A minibinder for ribosomal protein L7/L12

The target is 50S ribosomal protein L7/L12 from Eubacteriales, or possibly one domain of it. Its binding site is a mostly helical surface where valines and leucines form a nonpolar patch bordered by charged residues, most of them positive.

Target sequence: MEYTMFLIVTILGILLYVENQNLKKRIKNQEERINRLCQLTGNDNLSSKWVSSEVKKSLVDLKKDGKTVEAVKLLRDKTKMSLLEAKQYIDELD

Starting binder, 84 residues: SNMIPMMEFAAMQQAKGLFDALDILDEAVKENPGITPEQEEAGKEEIARPARILLKWVKDNLGNTKKGQKIIELLEFLIEILEN

Structure prediction before any mutation:
Amino acid sequence: MEYTMFLIVTILGILLYVENQNLKKRIKNQEERINRLCQLTGNDNLSSKWVSSEVKKSLVDLKKDGKTVEAVKLLRDKTKMSLLEAKQYIDELD
Amino acid sequence: SNMIPMMEFAAMQQAKGLFDALDILDEAVKENPGITPEQEEAGKEEIARPARILLKWVKDNLGNTKKGQKIIELLEFLIEILEN
Repeated sequence: MEYTMFLIVTILGILLYVENQNLKKRIKNQEERINRLCQLTGNDNLSSKWVSSEVKKSLVDLKKDGKTVEAVKLLRDKTKMSLLEAKQYIDELD
Repeated sequence: SNMIPMMEFAAMQQAKGLFDALDILDEAVKENPGITPEQEEAGKEEIARPARILLKWVKDNLGNTKKGQKIIELLEFLIEILEN
């Protein structure tokens, strides 16, 4: 019973939260359009989510050392990625 | 059971909402210099508590599926971030 109550409350909170985030998603989508233009025109370093080769090497090293939390924190410091986006980037990083 | 995909979807949406909650807390802390470290930690605990409950629920109910394992990984990572 207590798990069900917490899930219901959390789901309701998430739904209200997601509604509030719709406007922020429109801004994020515009940033992604700019990032895509940067990629297509060869100006990747202007993108808000661009990762330099030096930073990427640091992220790879941190991941190999088992320091995934530190890698995600570094990526969030250097880009405008959300926490989930940064985690997914690190997961796919070789 | 036929309910597993719906449970996976709901749990994943709930986990993503908890990730978003931390993004909002971190932004609020950056924008409001009057927020004390104690208030920030209290906000993190308000995220961590439902995350731990969801984690246990997913382990108990979805622990044998590929999606359930992904949700567990996400929640364990989130809790680790919140505690460090």

The patch includes target Val69, Val72, Leu83 and Leu84, with Lys73, Arg76, Lys87 and Asp91 around it. The starting binder meets it with helices 1 and 3, and also touches the target's N-terminal stretch. All structures here are predictions, and every effect on binding is computed from them rather than measured.

Each step edits the binder and compares the result with the reference, the best design so far. Edits carry forward only when a variant becomes the reference.

1. What does I81K do in helix 3, where binder Ile81 rests against target Val69 and Lys73? Predicted binding is weaker. The variant cannot be placed on the target with confidence, so its contacts are unknown. Lysine probably fits poorly because it brings a positive charge to a nonpolar contact beside the target's own Lys73.

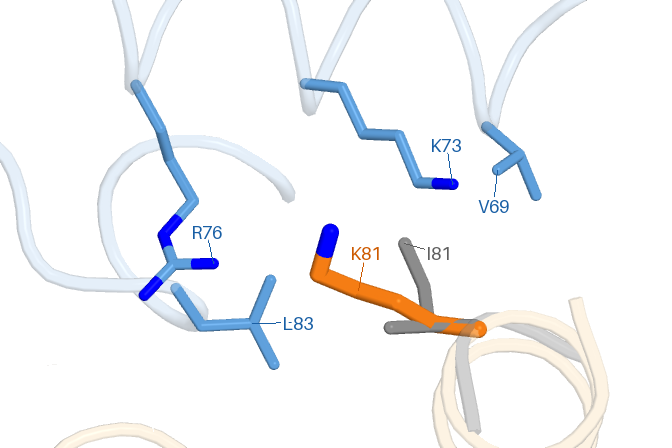
I81K laid onto the reference pose, with the old side chain gray, the new one orange, and target Val69, Lys73, Arg76 and Leu83 blue. The close-ups each come from a single predicted structure, whose polar contacts are dashed; a bond that most other predictions lack is treated as absent in the text.

2. Binder Gln14, in helix 1, lies against target Leu7; how does Q14L fare? Predicted binding is about the same. The pose shifts, Leu14 meets target Thr10, and binder Trp57 settles against target Phe6. These contacts seem to be an even trade for the old arrangement.

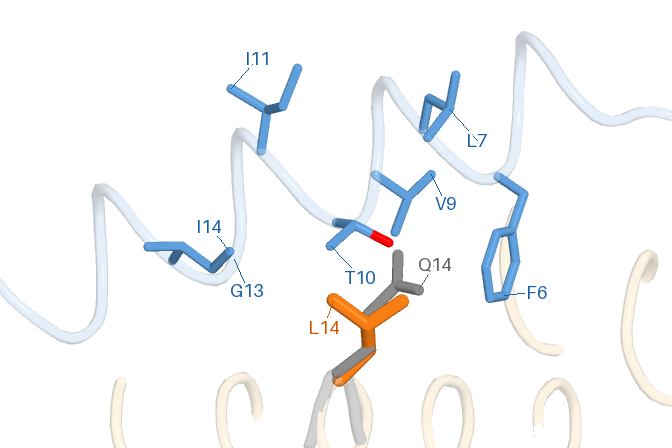
Q14L near target Phe6, Leu7 and Thr10.

3. What happens when I81R puts arginine in place of the isoleucine touching target Val69 and Lys73? The result is a predicted loss, with no reliable model of the complex. Both lysine and arginine fall short of isoleucine, which suggests that positive charge is unwelcome here.

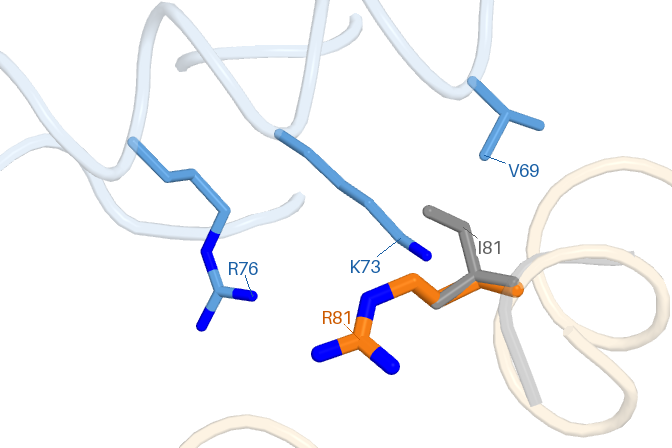
I81R laid onto the reference pose, by target Val69, Lys73 and Arg76.

4. Binder Trp57, in helix 2, has no consistent target contact in the reference; what comes of W57E? It brings a predicted gain and becomes the reference. The pose shifts and Glu57 grazes target Phe6. Binder Asp20 gains a salt bridge to target Lys24, while binder Asn84 loses its backbone hydrogen bond to target Lys73. Glu57's faint contact does not explain the gain, which may be indirect.

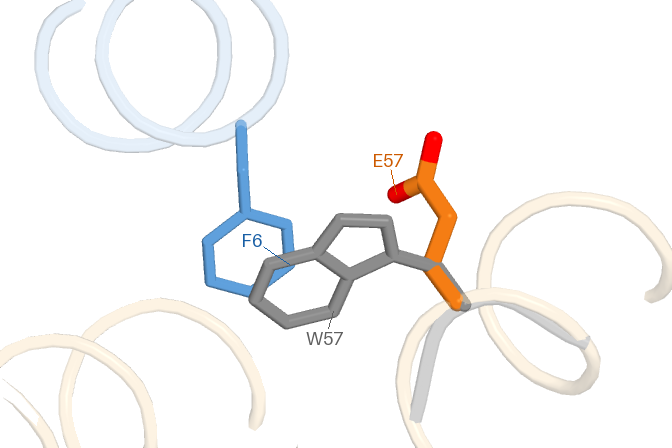
W57E near target Phe6, with the old binder laid onto the new pose.

5. How does D20A affect helix 1, where binder Asp20 has that salt bridge and a hydrogen bond to target Asn20? Predicted binding holds level. Ala20 keeps neither interaction, so the salt bridge is unlikely to be the main source of the previous gain. The reference retains Asp20.

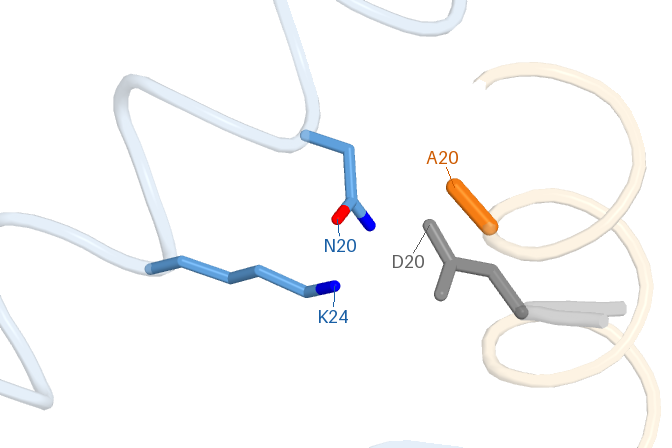
D20A beside target Asn20 and Lys24.

6. Binder Leu78, in helix 3, only brushes target Leu83; what follows from L78K? A large predicted loss follows, and the binder's placement becomes uncertain. So light a contact hardly accounts for this. Leucine may support the binder's own helix packing, or lysine may bring a charge too near the nonpolar patch.

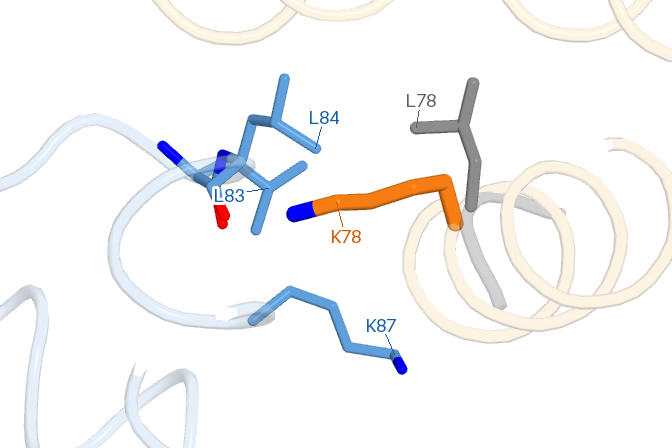
L78K laid onto the reference pose, near target Leu83, Leu84 and Lys87.

7. What is the effect of L22Y in helix 1, where binder Leu22 sits against target Leu83? Predicted binding is stronger, and the edit joins W57E in the reference. Tyr22 keeps the Leu83 contact, binder Asp23 stops packing against that leucine, and binder Lys30 comes near the like charge of target Arg76. The broad ring may cover Leu83 better, though the contacts alone do not establish why it helps.

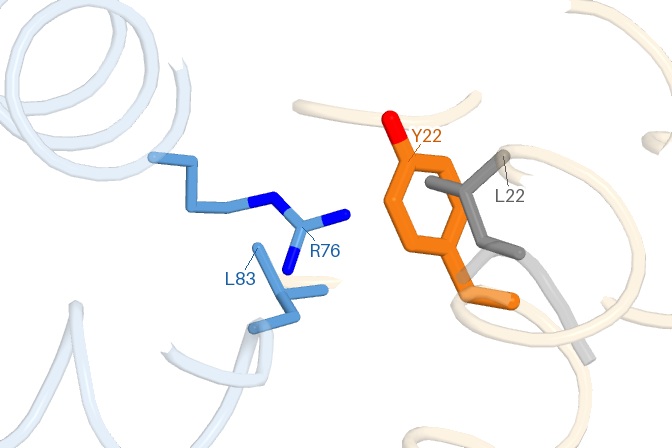
L22Y beside target Arg76 and Leu83.

8. The binder's terminal residue, Asn84, lightly touches target Lys73; what does N84A do? It leaves predicted binding essentially unchanged. Ala84 makes a similarly faint contact, so the asparagine side chain appears to contribute little.

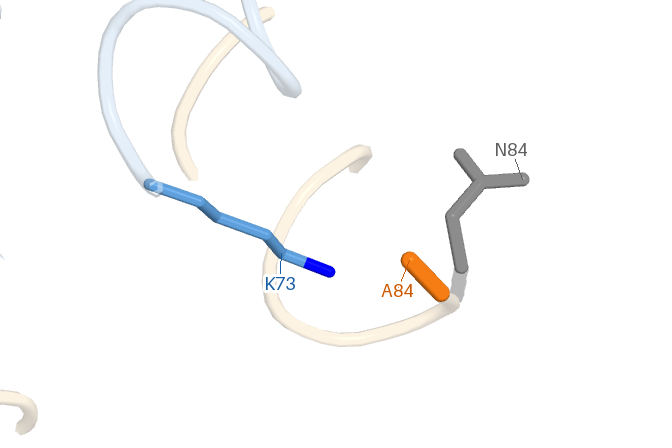
N84A next to target Lys73.

9. What do E73D and I81F do together in helix 3? Binder Glu73 forms a salt bridge with target Lys87 near the like charge of target Asp91, and binder Ile81 now contacts target Val69, Lys73 and Leu83. The pair gives a large predicted gain, and both edits enter the reference. Asp73 and Phe81 keep their predecessors' partners. Binder Asn84 regains its backbone hydrogen bond to target Lys73, while binder Lys70 loses both a salt bridge to Asp91 and a close approach to Lys87. The ring may fill the patch more fully, and the shorter acid may sit better among the charges, but neither edit can be credited separately.

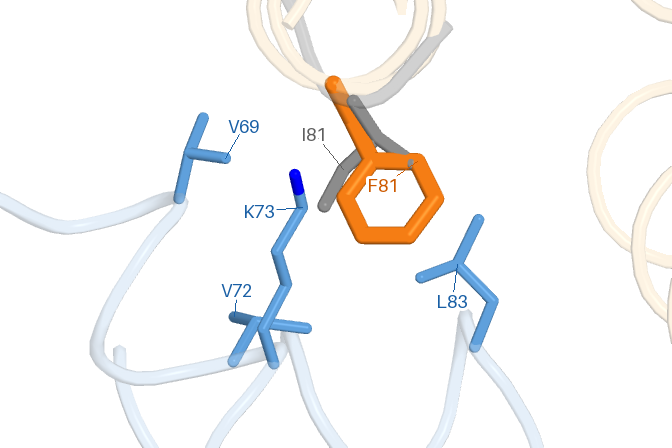
I81F by target Val69, Val72, Lys73 and Leu83, with the old binder laid onto the new pose.

10. How does Q39Y fare in helix 2, where binder Gln39 has no lasting contact with the target? There is no clear predicted change. Tyr39 finds no partner either, so its ring presumably adds nothing to the interface.

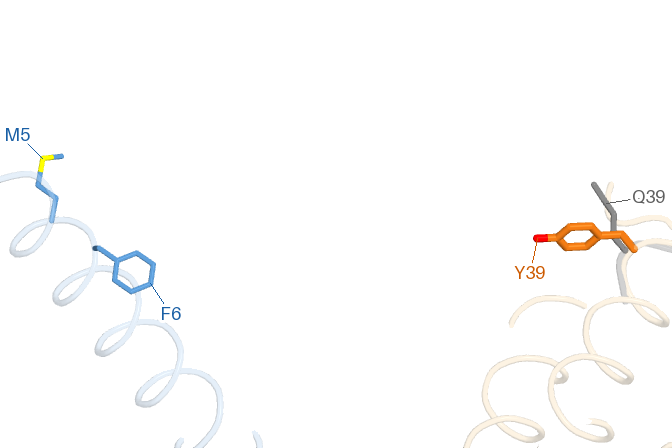
Q39Y with target Met5 and Phe6.

11. Binder Glu46, also in helix 2, lacks a regular target partner; what does the charge reversal E46K bring? Predicted binding stays much as it is. Lys46 is equally unengaged, which probably explains why either charge is tolerated.

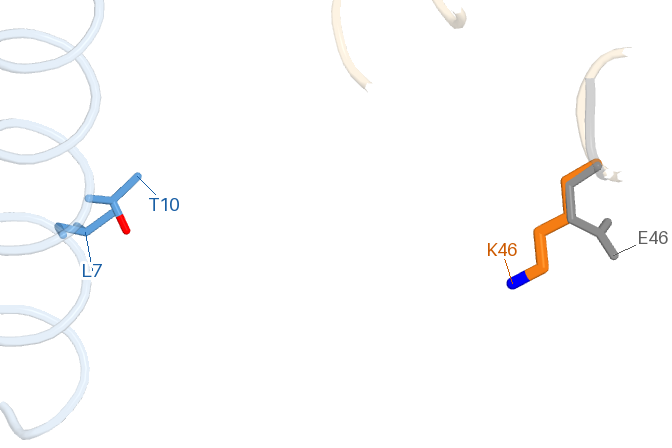
E46K with target Leu7 and Thr10.

12. What comes of combining G43P and E80I? Binder Gly43, in helix 2, has no stable target contact, while binder Glu80, in helix 3, leans on target Val69. The pair is neutral for predicted binding and is not kept. The pose shifts, Pro43 stays off the interface, and Ile80 only skims Val69. A nonpolar side chain need not pack more closely, although either edit could mask the other's effect.

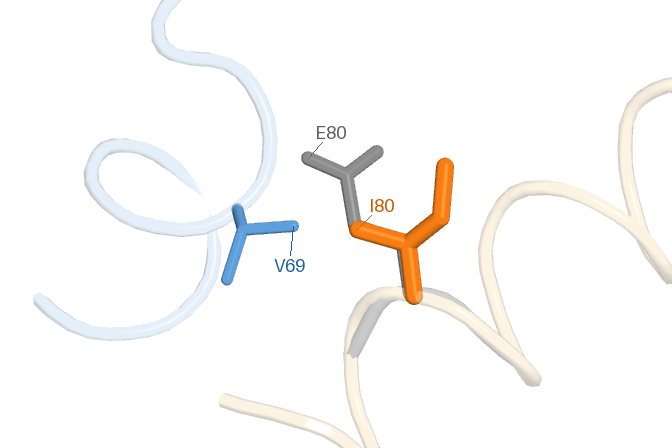
E80I beside target Val69.

13. Binder Phe77, in helix 3, nestles among target Thr68, Val69, Val72, Leu83 and Lys87; what does F77H do? Predicted binding is far weaker. His77 keeps Thr68 and Lys87 but loses the valines and the leucine. New contacts from binder Lys70 to target Asp91 and binder Phe81 to target Val72 do not compensate. The smaller, more polar ring seems poorly suited to this nonpolar center.

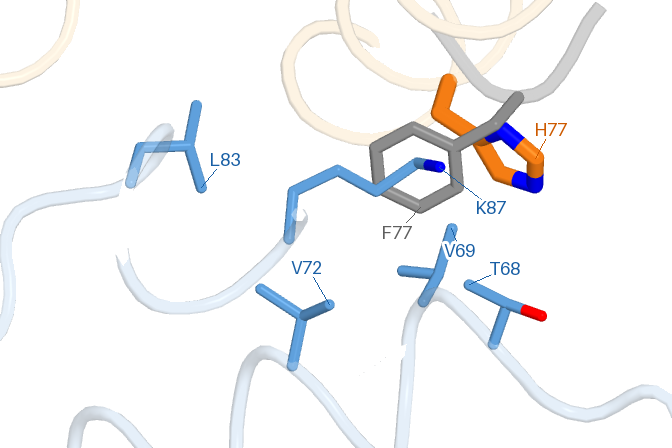
F77H among target Thr68, Val69, Val72, Leu83 and Lys87.

14. What happens when F81Y adds a hydroxyl to the binder ring contacting target Val69, Lys73 and Leu83? The two rings are about equal in predicted binding, so Phe81 stays. Tyr81 keeps Lys73 and Leu83 and trades Val69 for Val72. The position appears to accept an uncharged ring with or without a polar tip.

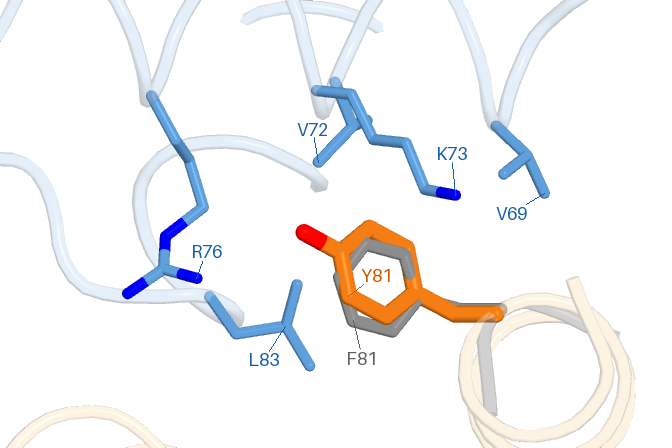
F81Y among target Val69, Val72, Lys73, Arg76 and Leu83.

15. Binder Glu38, in helix 2, makes no persistent target contact; what is the effect of E38F? Neither a predicted gain nor a loss emerges. Phe38 does not engage the target either, so the added nonpolar surface likely goes unused.

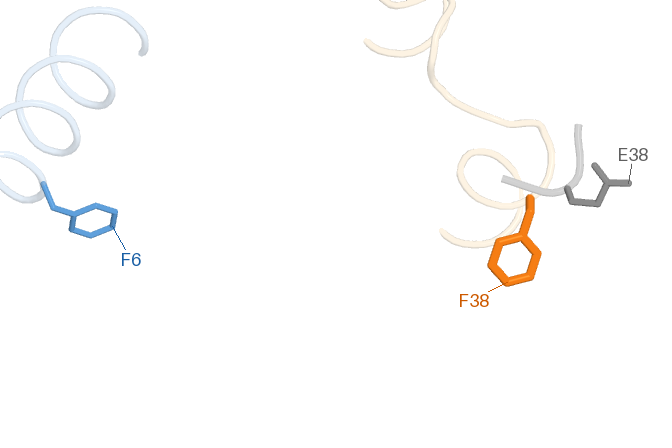
E38F with target Phe6.

16. How does L74W fare in helix 3, where binder Leu74 just reaches target Leu84 and Lys87? Predicted binding is comparable to that of the reference. Trp74 lies more fully against Leu84 but no longer reaches Lys87, an exchange that seems to offer no net benefit.

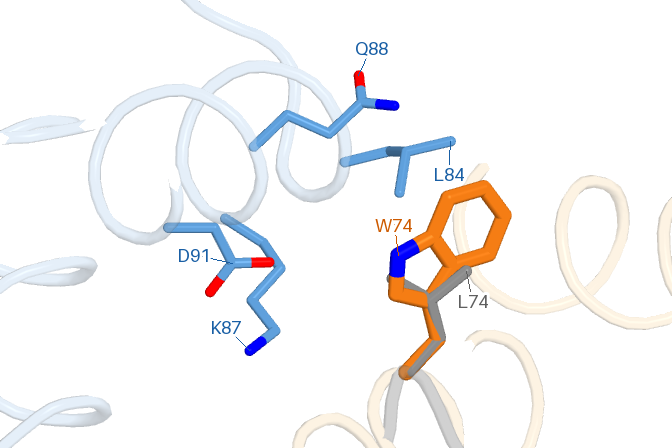
L74W near target Leu84, Lys87, Gln88 and Asp91.

17. What does D23W do in helix 1? Binder Asp23 forms a salt bridge with target Arg76, touches target Ser82 and hydrogen-bonds to the backbone of target Leu83. The edit causes a predicted loss. The pose shifts, and Trp23 holds no consistent contact. A bulky, neutral ring probably cannot replace a small acid that serves both a positive side chain and the backbone.

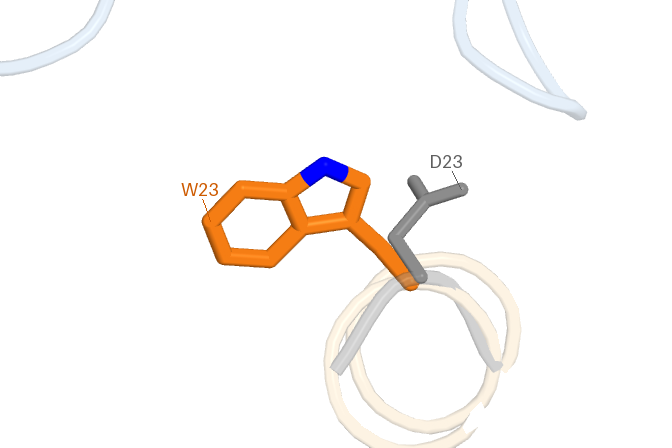
D23W, with the old binder laid onto the new pose and no target residue close enough to draw.

18. Binder Ile24, in helix 1, touches target Tyr17 and Gln21 in the starting design but has no regular partner in the reference; what follows from I24D? Predicted binding is little changed, and Ile24 stays. Asp24 also remains unengaged, which likely explains the tolerance.

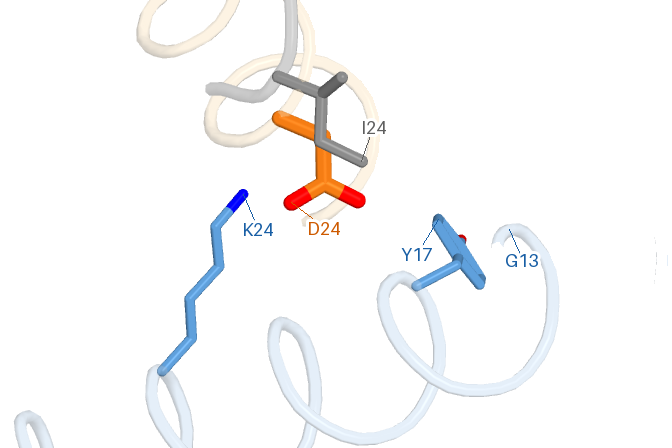
I24D with target Gly13, Tyr17 and Lys24.

The best design overall is the reference from step 9. It carries L22Y, W57E, E73D and I81F, and its predicted binding is far stronger than that of the start, with a confidently modelled interface.

Final binder: SNMIPMMEFAAMQQAKGLFDAYDILDEAVKENPGITPEQEEAGKEEIARPARILLKEVKDNLGNTKKGQKIIDLLEFLIEFLEN

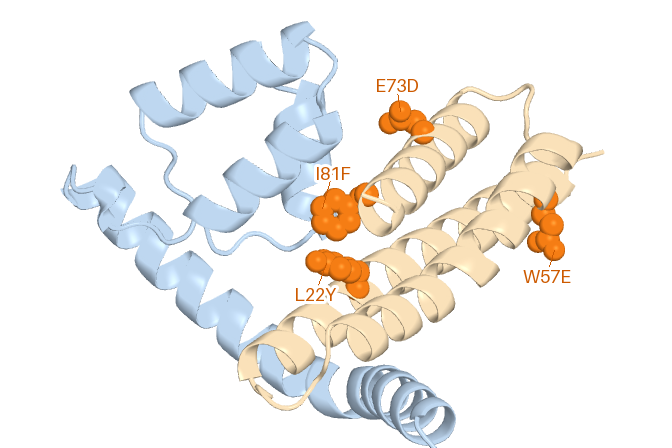
The final complex, with the target pale blue, the binder pale orange and the side chains that differ from the start as orange spheres.

The predictions favor a binder that covers the target's nonpolar patch with aromatic rings. Binder Phe77 is central, reaching target Val69, Val72 and Leu83, with phenylalanine or tyrosine beside it at position 81. From helix 1, tyrosine is preferred to leucine at position 22, and the untested Phe19 covers target Leu83 and Leu84.

Around the patch, the models pair binder acids with target bases: Asp23 and Asp26 with Arg76, and Asp73 with Lys87. Of these acids, only Asp23 is tested alone. Glutamate is also favored over tryptophan at binder position 57, for unclear reasons, while the other helix 2 edits make little difference.

The predictions argue against positive charge at binder position 81, lysine in place of Leu78, histidine in place of Phe77, and a bulky ring in place of Asp23.